Design review of a minibinder against an Actinomycetota thermonuclease family protein

The target was a thermonuclease family protein from an Actinomycetota bacterium, possibly a single domain of it, and the binder was a helical protein of 87 residues. All structures, and every gain, loss or tie described here, were computed rather than measured.

Target sequence: MRHLILSILTAALTLSITPSHANITITSITDGDTIKLSDGTSIRLLQIDSPELRGNECYATEAQKALAKLINRSGKISLTTDPNLDEVDRYGRLLRYLFIGKRNINLEMVRIGAAAPYFYRSERGSYADKFLKAAQIARTNNRGLWSACPNAKLDPNRALATN

Starting binder: MTEQEKFDEFLEKMFDIAVEIYEGREGKNLSDVEVEDIAMDAAIEARKEVYPNSSIDTPEEMNAFEDLLEDALFEFIKRFDKMLAEE

Backbone model:
């Protein structure tokens, strides 16, 4: 708990827009690749794709819970763009890598088998090779969706389908 | 010591530390996230001992460390899963 998460509620605030993460918090986890911030902004995790909750896809609930555990760790929240990729998608979601401290959460979701690399329009960001290597290791070691979902395929040029 | 011998030492130290972390836990049923946390923590400590002149302070340094971690994970996960299954 967090009874002293007073800083979260002070977000009803003036326009004190700080680049510090003290005033912006993650308020919900829509699924394993999408979160919402305290200011209402939707963040889509760059270059990964997780099973869809709305489609009741295999491992979707588990991926959402995994993301919740990963971001509930202590550490500074950072959201970064990729200079080689769009910063906003056609739905108005911000396209970001999510860091807690020095840990890249997009990468950790792939490493534990809760998401797979997805390179929209075959565009490769700065972590593309790491995402592919992490996915191959996760699949070889039967982590997460790779053991739970026999129909899942590793193909970064197609959206992940686990059913 | 060759680079391969240092990597082998890193992997052995990482595994030993991971087992120590696991044995000290109250809860022994590990989620994938908990295995990830144990592996990361163990690798960070093993790095300090085997590669003492390295650091993980900058994005580039963290990037290089993540390459080392991923090289170790193939064998580490196999060994760690086997250890867990024997518990």
């Amino acid at each position: 708990m967090r009874h002293l998460i007073l800083s979260i509620l002070t977000a009803a605030l003036t326009l004190s827009i700080t680049p510090s993460h003290a005033n912006i918090t993650i308020t919900s986890i829509t699924d394993g690749d999408t979160i919402k911030l305290s200011d209402g902004t939707s963040i889509r995790l760059l270059q990964i794709d997780s099973p869809e909750l709305r489609g009741n896809e295999c491992y979707a609930t588990e991926a959402q819970k995994a993301l919740a555990k990963l971001i509930n760790r202590s550490g500074k929240i950072s959201l970064t763009t990729d200079p080689n990729l769009d910063e906003v998608d056609r739905y108005g979601r911000l396209l970001r890598y999510l860091f807690i401290g020095k840990r890249n959460i997009n990468l950790e979701m792939v490493r534990i088998g809760a998401a797979a690399p997805y390179f929209y329009r075959s565009e490769r960001g700065s972590y593309a090779d790491k995402f592919l290597k992490a996915a191959q290791i996760a699949r070889t070691n039967n982590r997460g969706l790779w053991s739970a979902c026999p129909n899942a395929k590793l193909d970064p040029n197609r959206a992940l389908a686990t059913n | 010591m060759t680079e391969q011998e240092k990597f082998d030492e890193f992997l052995e130290k990482m595994f030993d530390i991971a087992v120590e972390i696991y044995e000290g836990r109250e809860g022994k049923n590990l989620s994938d996230v908990e295995v990830e946390d144990i592996a990361m923590d163990a690798a960070i400590e093993a790095r300090k001992e085997v590669y003492p002149n390295s650091s993980i302070d900058t994005p580039e340094e963290m990037n290089a460390f993540e390459d080392l971690l991923e090289d170790a994970l193939f064998e580490f996960i196999k060994r760690f899963d086997k250890m867990l299954a024997e518990e």

The site was rich in positive charge. Target helices supplied Lys69, Arg111, Lys130 and Lys133, together with acidic Glu108 and nonpolar Leu70, Ile112 and Ile137, while loops added Lys102, Arg73, Arg103 and Arg143. The binder met this surface mainly with its second and third helices. Each variant was made from, and compared with, the best design so far, called the parent.

Variant 1. With Ser31Lys, predicted engagement of the target waned sharply. Ser31, in the binder loop before helix 2, had only grazed target Lys69. The variant had no reliable bound model, but repulsion between the neighbouring lysines was a plausible cause. The parent was kept.

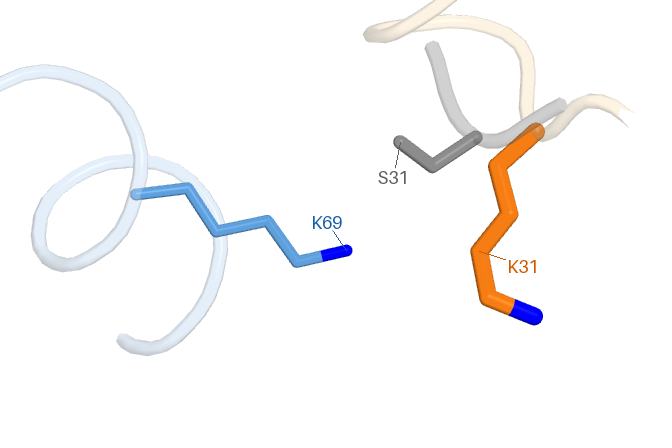
Ser31Lys beside target Lys69, overlaid on the parent's pose, with the old side chain gray, the new one orange and target residues blue. Here and below, any dashes link polar atoms that lie close in one sampled model; the text counts only contacts that most of the models share.

Variant 2. With Glu70Lys and Leu73Met, predicted recognition was far poorer than in the parent. On binder helix 3, Glu70 had formed a salt bridge with target Arg111 and rested against Lys133, while Leu73 lay against Arg111. No dependable pose emerged, and both mutations were dropped. Reversing a charge between basic residues seemed the likelier problem, though it was not tested alone.

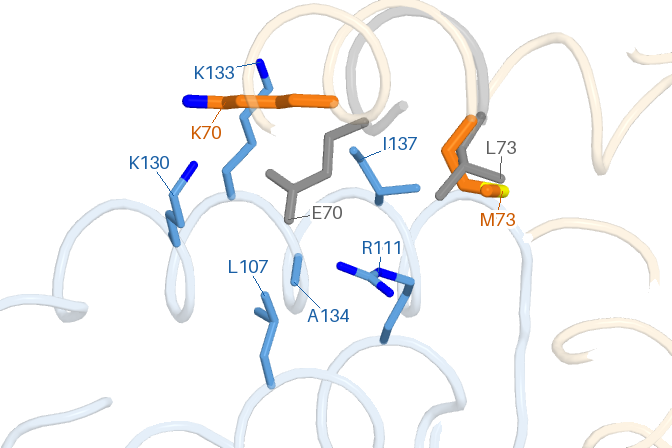
Glu70Lys and Leu73Met overlaid on the parent's pose, near target Arg111, Lys133 and Ile137.

Variant 3. The combination of Glu36Lys, Met62Trp, Leu69Arg and Phe74Leu was predicted to bind far worse and was discarded. Binder Glu36, on helix 2, had paired with target Arg111 and Arg143. On helix 3, Met62 had touched target Lys102, Leu69 had brushed Arg111 and Phe74 had covered Thr140. The variant could not be placed confidently, perhaps because it brought new positive charges toward Arg111.

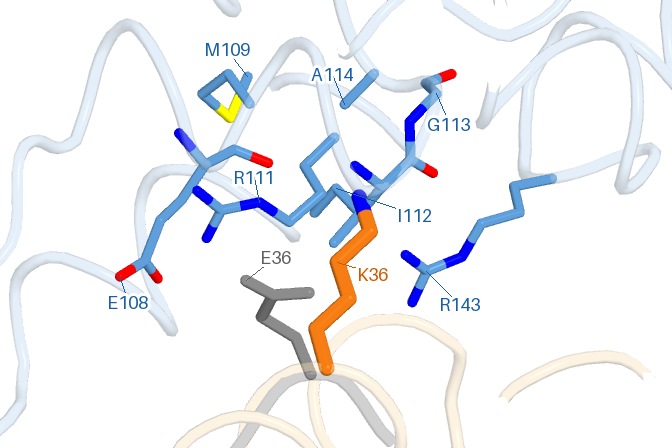
Glu36Lys overlaid on the parent's pose, near target Glu108, Arg111, Ile112 and Arg143.

Variant 4. With Glu36Asp, Glu70Ala, Ile77Leu and Glu87Gln, modelled engagement fell steeply, so the parent stood. Binder Glu36 and Glu70 had both bridged to target Arg111, Ile77 had rested on Asn141 and Arg143, and terminal Glu87 had no stable contact. Shortening one of those acids and removing the other may have weakened the hold on Arg111, but no trustworthy pose was available to check.

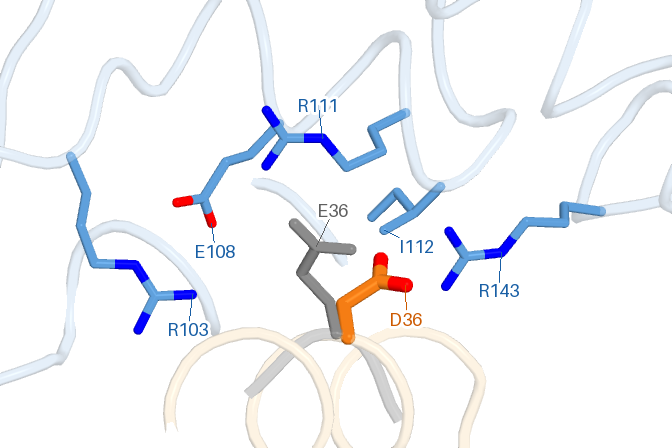
Glu36Asp overlaid on the parent's pose, near target Glu108, Arg111 and Arg143.

Variant 5. With Met40Ser and Asn63Trp, computed recognition was much poorer, and neither was retained. Binder Met40, on helix 2, had leaned on target Arg103, and Asn63, on helix 3, had hydrogen-bonded to Lys130. The binding mode became uncertain. Serine offered less packing surface and tryptophan put bulk at a polar contact, so either could have contributed.

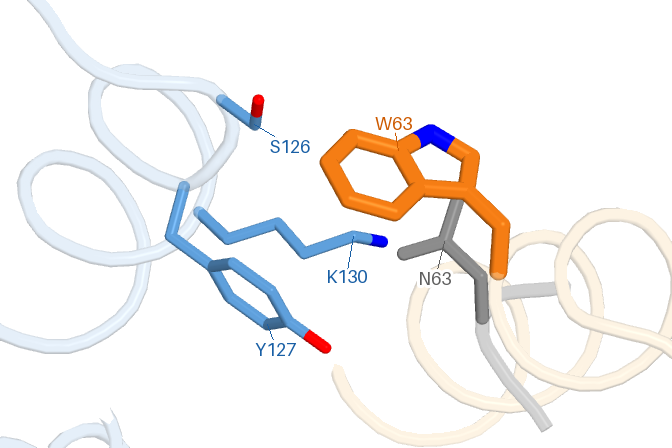
Asn63Trp near target Ser126, Tyr127 and Lys130.

Variant 6. Glu36Asn was scored against the parent, and its predicted binding was judged better. Binder Glu36 had formed salt bridges with target Arg111 and Arg143, but also sat close to acidic Glu108. Asn36 gave up the bridges, stayed against Ile112 and hydrogen-bonded to Glu108. Replacing a repulsion with a hydrogen bond apparently outweighed the lost ion pairs. This became the parent.

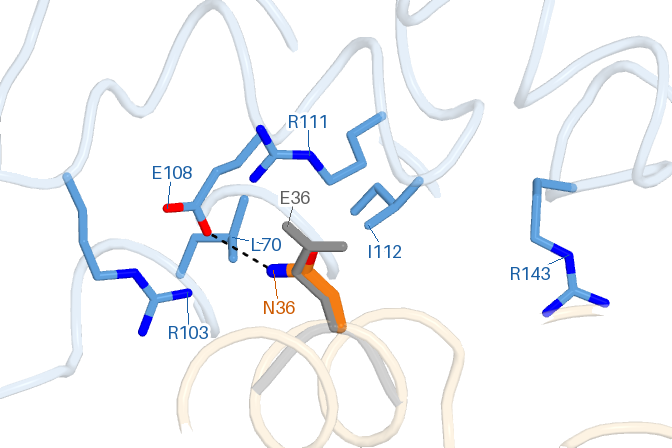
Glu36Asn among target Glu108, Arg111, Ile112 and Arg143.

Variant 7. With Asp37Arg, Glu70Tyr, Asp71Ile and Leu73Ile, predicted engagement dropped heavily, and the set was rejected. Binder Asp37, on helix 2, had paired with target Arg73 and Arg103, Glu70 with Arg111, and Asp71 with Lys133, while Leu73 lay on Arg111. No convincing complex formed in the model, plausibly because so much complementary charge was removed at once.

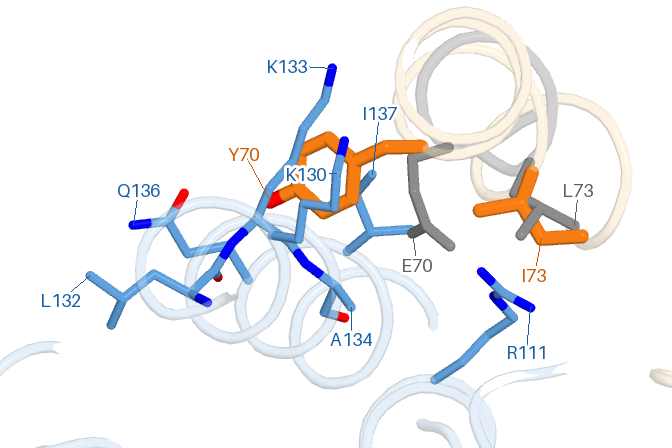
Glu70Tyr and Leu73Ile overlaid on the parent's pose, near target Arg111, Lys133 and Ile137.

Variant 8. With Val19Tyr, Leu68Gln, Leu73Val and Ile77Met, modelled recognition was far below the parent's, and none was kept. Binder positions 19, on helix 1, and 68, on helix 3, had no lasting target contact before or after. Val73 only skimmed target Arg111, and Met77 kept Asn141 but lost Arg143. Binder Phe74 lost a backbone hydrogen bond to Asn141, though Asn63 gained contact with target Tyr127. Looser packing along helix 3, or a disturbed binder fold, could have been responsible.

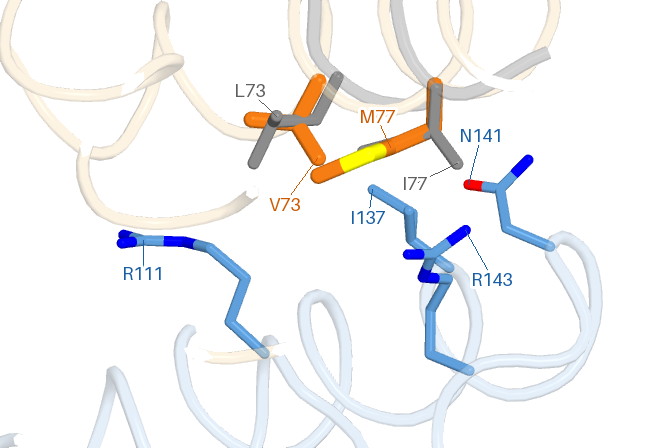
Leu73Val and Ile77Met near target Arg111, Ile137, Asn141 and Arg143.

Variant 9. Asp37Asn, Glu66Ile, Leu69Phe and Glu70Gln together were judged far worse in predicted binding, leaving the parent in place. Binder Asp37 and Glu70 had bridged to target arginines, while Glu66 on helix 3 touched target Leu107 and Leu69 grazed Arg111. The pose was unresolved. Amides resemble these acids in shape but lack their charge, which may have mattered, although the nonpolar substitutions confounded the test.

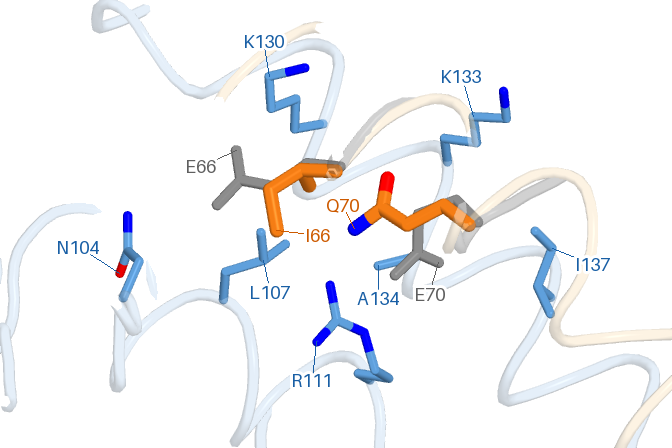
Glu70Gln and Glu66Ile overlaid on the parent's pose, near target Leu107, Arg111 and Lys133.

Variant 10. With Ser31Asp and Asp32Pro, predicted engagement intensified. Binder Asp31 formed a salt bridge with target Lys69, which serine had scarcely reached, and binder Glu34 gained one too. Pro32 surrendered the hydrogen bond to target Tyr59 and the bridge to Arg143, only brushing Tyr59 and Ile112. Proline often suits the start of a helix and may have steadied helix 2, but its share was not isolated. Both mutations were carried forward.

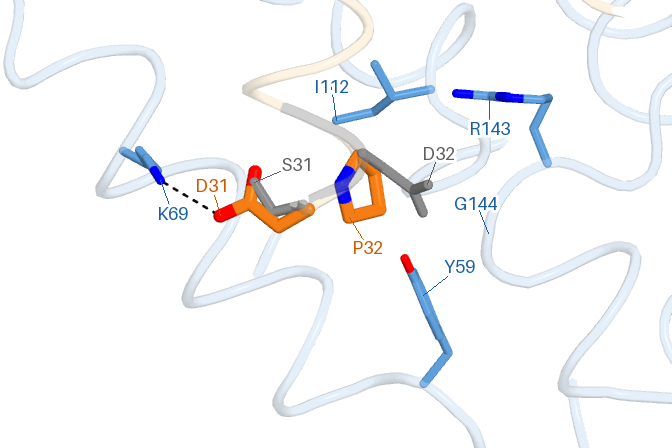
Asp32Pro and Ser31Asp near target Tyr59, Lys69, Ile112 and Arg143.

Variant 11. With Glu34Asp, computed recognition was about equal to the parent's. The shorter binder acid on helix 2 no longer packed against target Lys69 but preserved the salt bridge, suggesting that length mattered little here. Glu34 stayed.

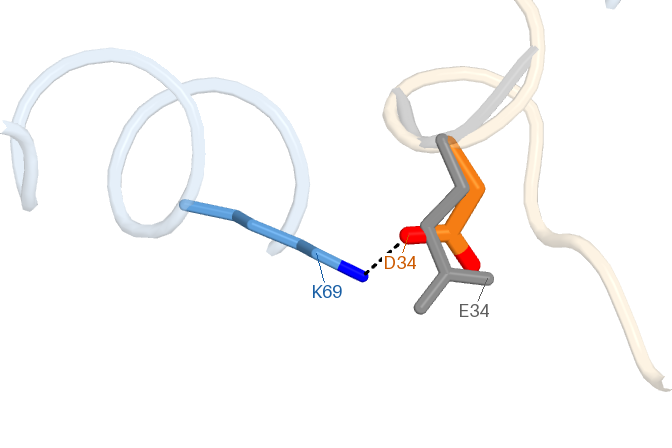
Glu34Asp beside target Lys69.

Variant 12. Asp31Asn, Asn36Gln, Met40Arg and Asp81Leu were scored together, and predicted binding was far worse. The set removed the binder acids paired with target Lys69 and, from position 81 on helix 3, with Arg143. It also lengthened the amide facing Glu108 and put arginine where methionine had met Arg103. Without a credible pose, no single cause could be assigned, and the parent remained.

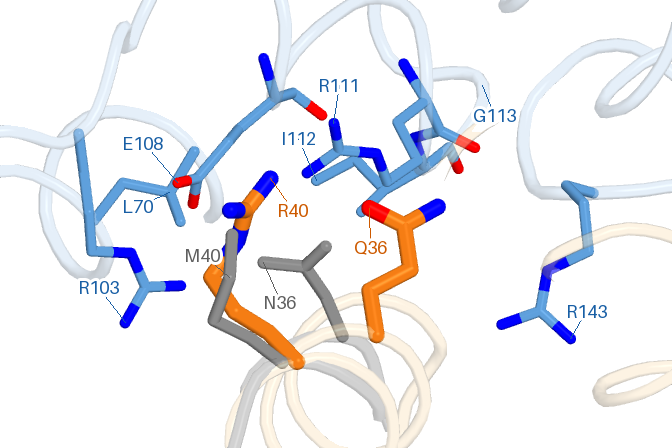
Met40Arg and Asn36Gln overlaid on the parent's pose, near target Arg103, Glu108 and Ile112.

Variant 13. With Phe74Ser, predicted engagement persisted essentially unchanged. Binder Phe74 had covered target Thr140 and made a backbone hydrogen bond to Asn141. Ser74 lost the packing but hydrogen-bonded to Asn141, and binder Leu73 gained contact with target Ile137. The ring seemed dispensable, though the tie left the parent in place.

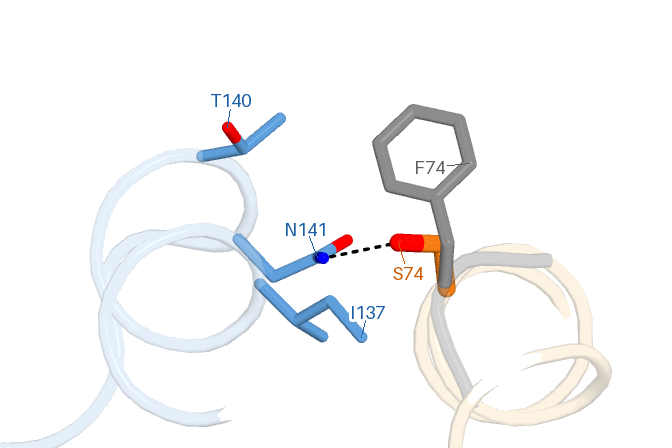
Phe74Ser near target Ile137, Thr140 and Asn141.

Variant 14. With Asp31Trp, modelled recognition was poorer, so Asp31 was retained. Tryptophan made only glancing contact with target Lys69, losing the salt bridge, and binder Glu34 stopped packing against that lysine. Together with the earlier variants, this suggested that position 31 was best served by negative charge.

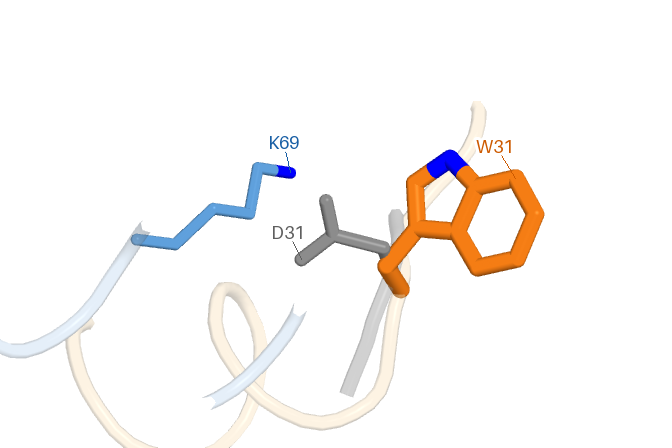
Asp31Trp beside target Lys69.

Variant 15. Met62Phe, Asn63Asp, Phe74Ser and Ile77Tyr, all on helix 3, were judged better in predicted binding and adopted. Binder Phe62 extended its packing from target Lys102 to Arg103, and Tyr77 added Ile137 to its contacts with Asn141 and Arg143. Asp63 lost one hydrogen bond to Lys130 but kept the backbone one, and Ser74 again bonded to Asn141. Binder Glu66 traded target Leu107 for a salt bridge with Arg111, despite nearing Glu108. Since Phe74Ser alone had been neutral, the gain probably involved the other mutations, perhaps through broader aromatic packing.

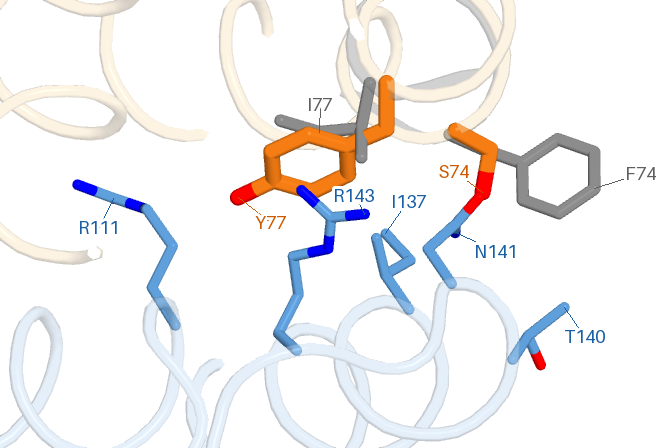
Ile77Tyr and Phe74Ser near target Ile137, Thr140, Asn141 and Arg143.

Variant 16. With Asp81Glu, computed engagement held about level. Either binder acid formed the salt bridge with target Arg143, whose flexible side chain presumably accommodated both lengths. Asp81 stayed.

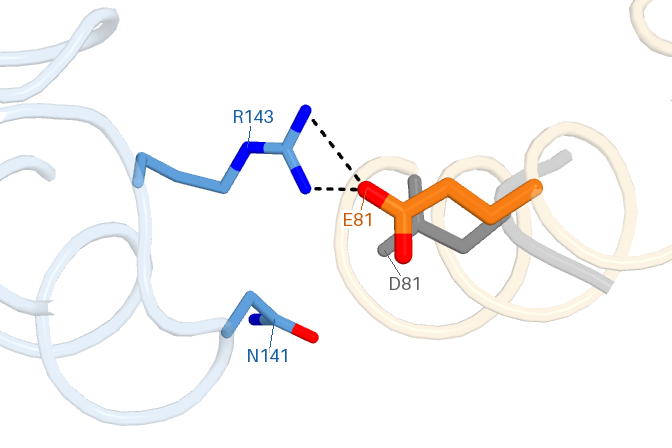
Asp81Glu near target Asn141 and Arg143.

Variant 15 was the best design overall, with a confidently modelled interface and far better predicted binding than the start. It carried Ser31Asp, Asp32Pro, Glu36Asn, Met62Phe, Asn63Asp, Phe74Ser and Ile77Tyr.

Final binder: MTEQEKFDEFLEKMFDIAVEIYEGREGKNLDPVEVNDIAMDAAIEARKEVYPNSSIDTPEEFDAFEDLLEDALSEFYKRFDKMLAEE

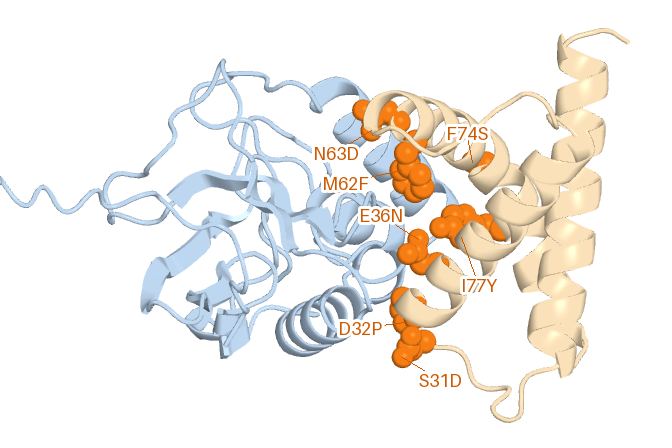
The final complex, with the target pale blue, the binder pale orange and side chains that differ from the start as orange spheres.

The predictions favored binder acids facing the target's basic residues: positions 31 and 34 at Lys69, 37 at Arg73 and Arg103, 66 and 70 at Arg111, 67 at Lys130, 71 at Lys133 and 81 at Arg143. Either acid served at 34 and 81. Position 36, beside target Glu108, did better with neutral asparagine. Packing came from binder Val33 against target Ala66, Lys69 and Leu70, Met40 against Arg103, and Leu73 against Arg111. The best design also had proline at 32 and aromatic rings at 62 and 77, none tested alone, while serine sufficed at 74.

The predictions disfavored lysine or tryptophan at binder position 31. Every variant that added positive charge or replaced Asp37 or Glu70 also fared far worse, although most of that evidence came from combined mutations.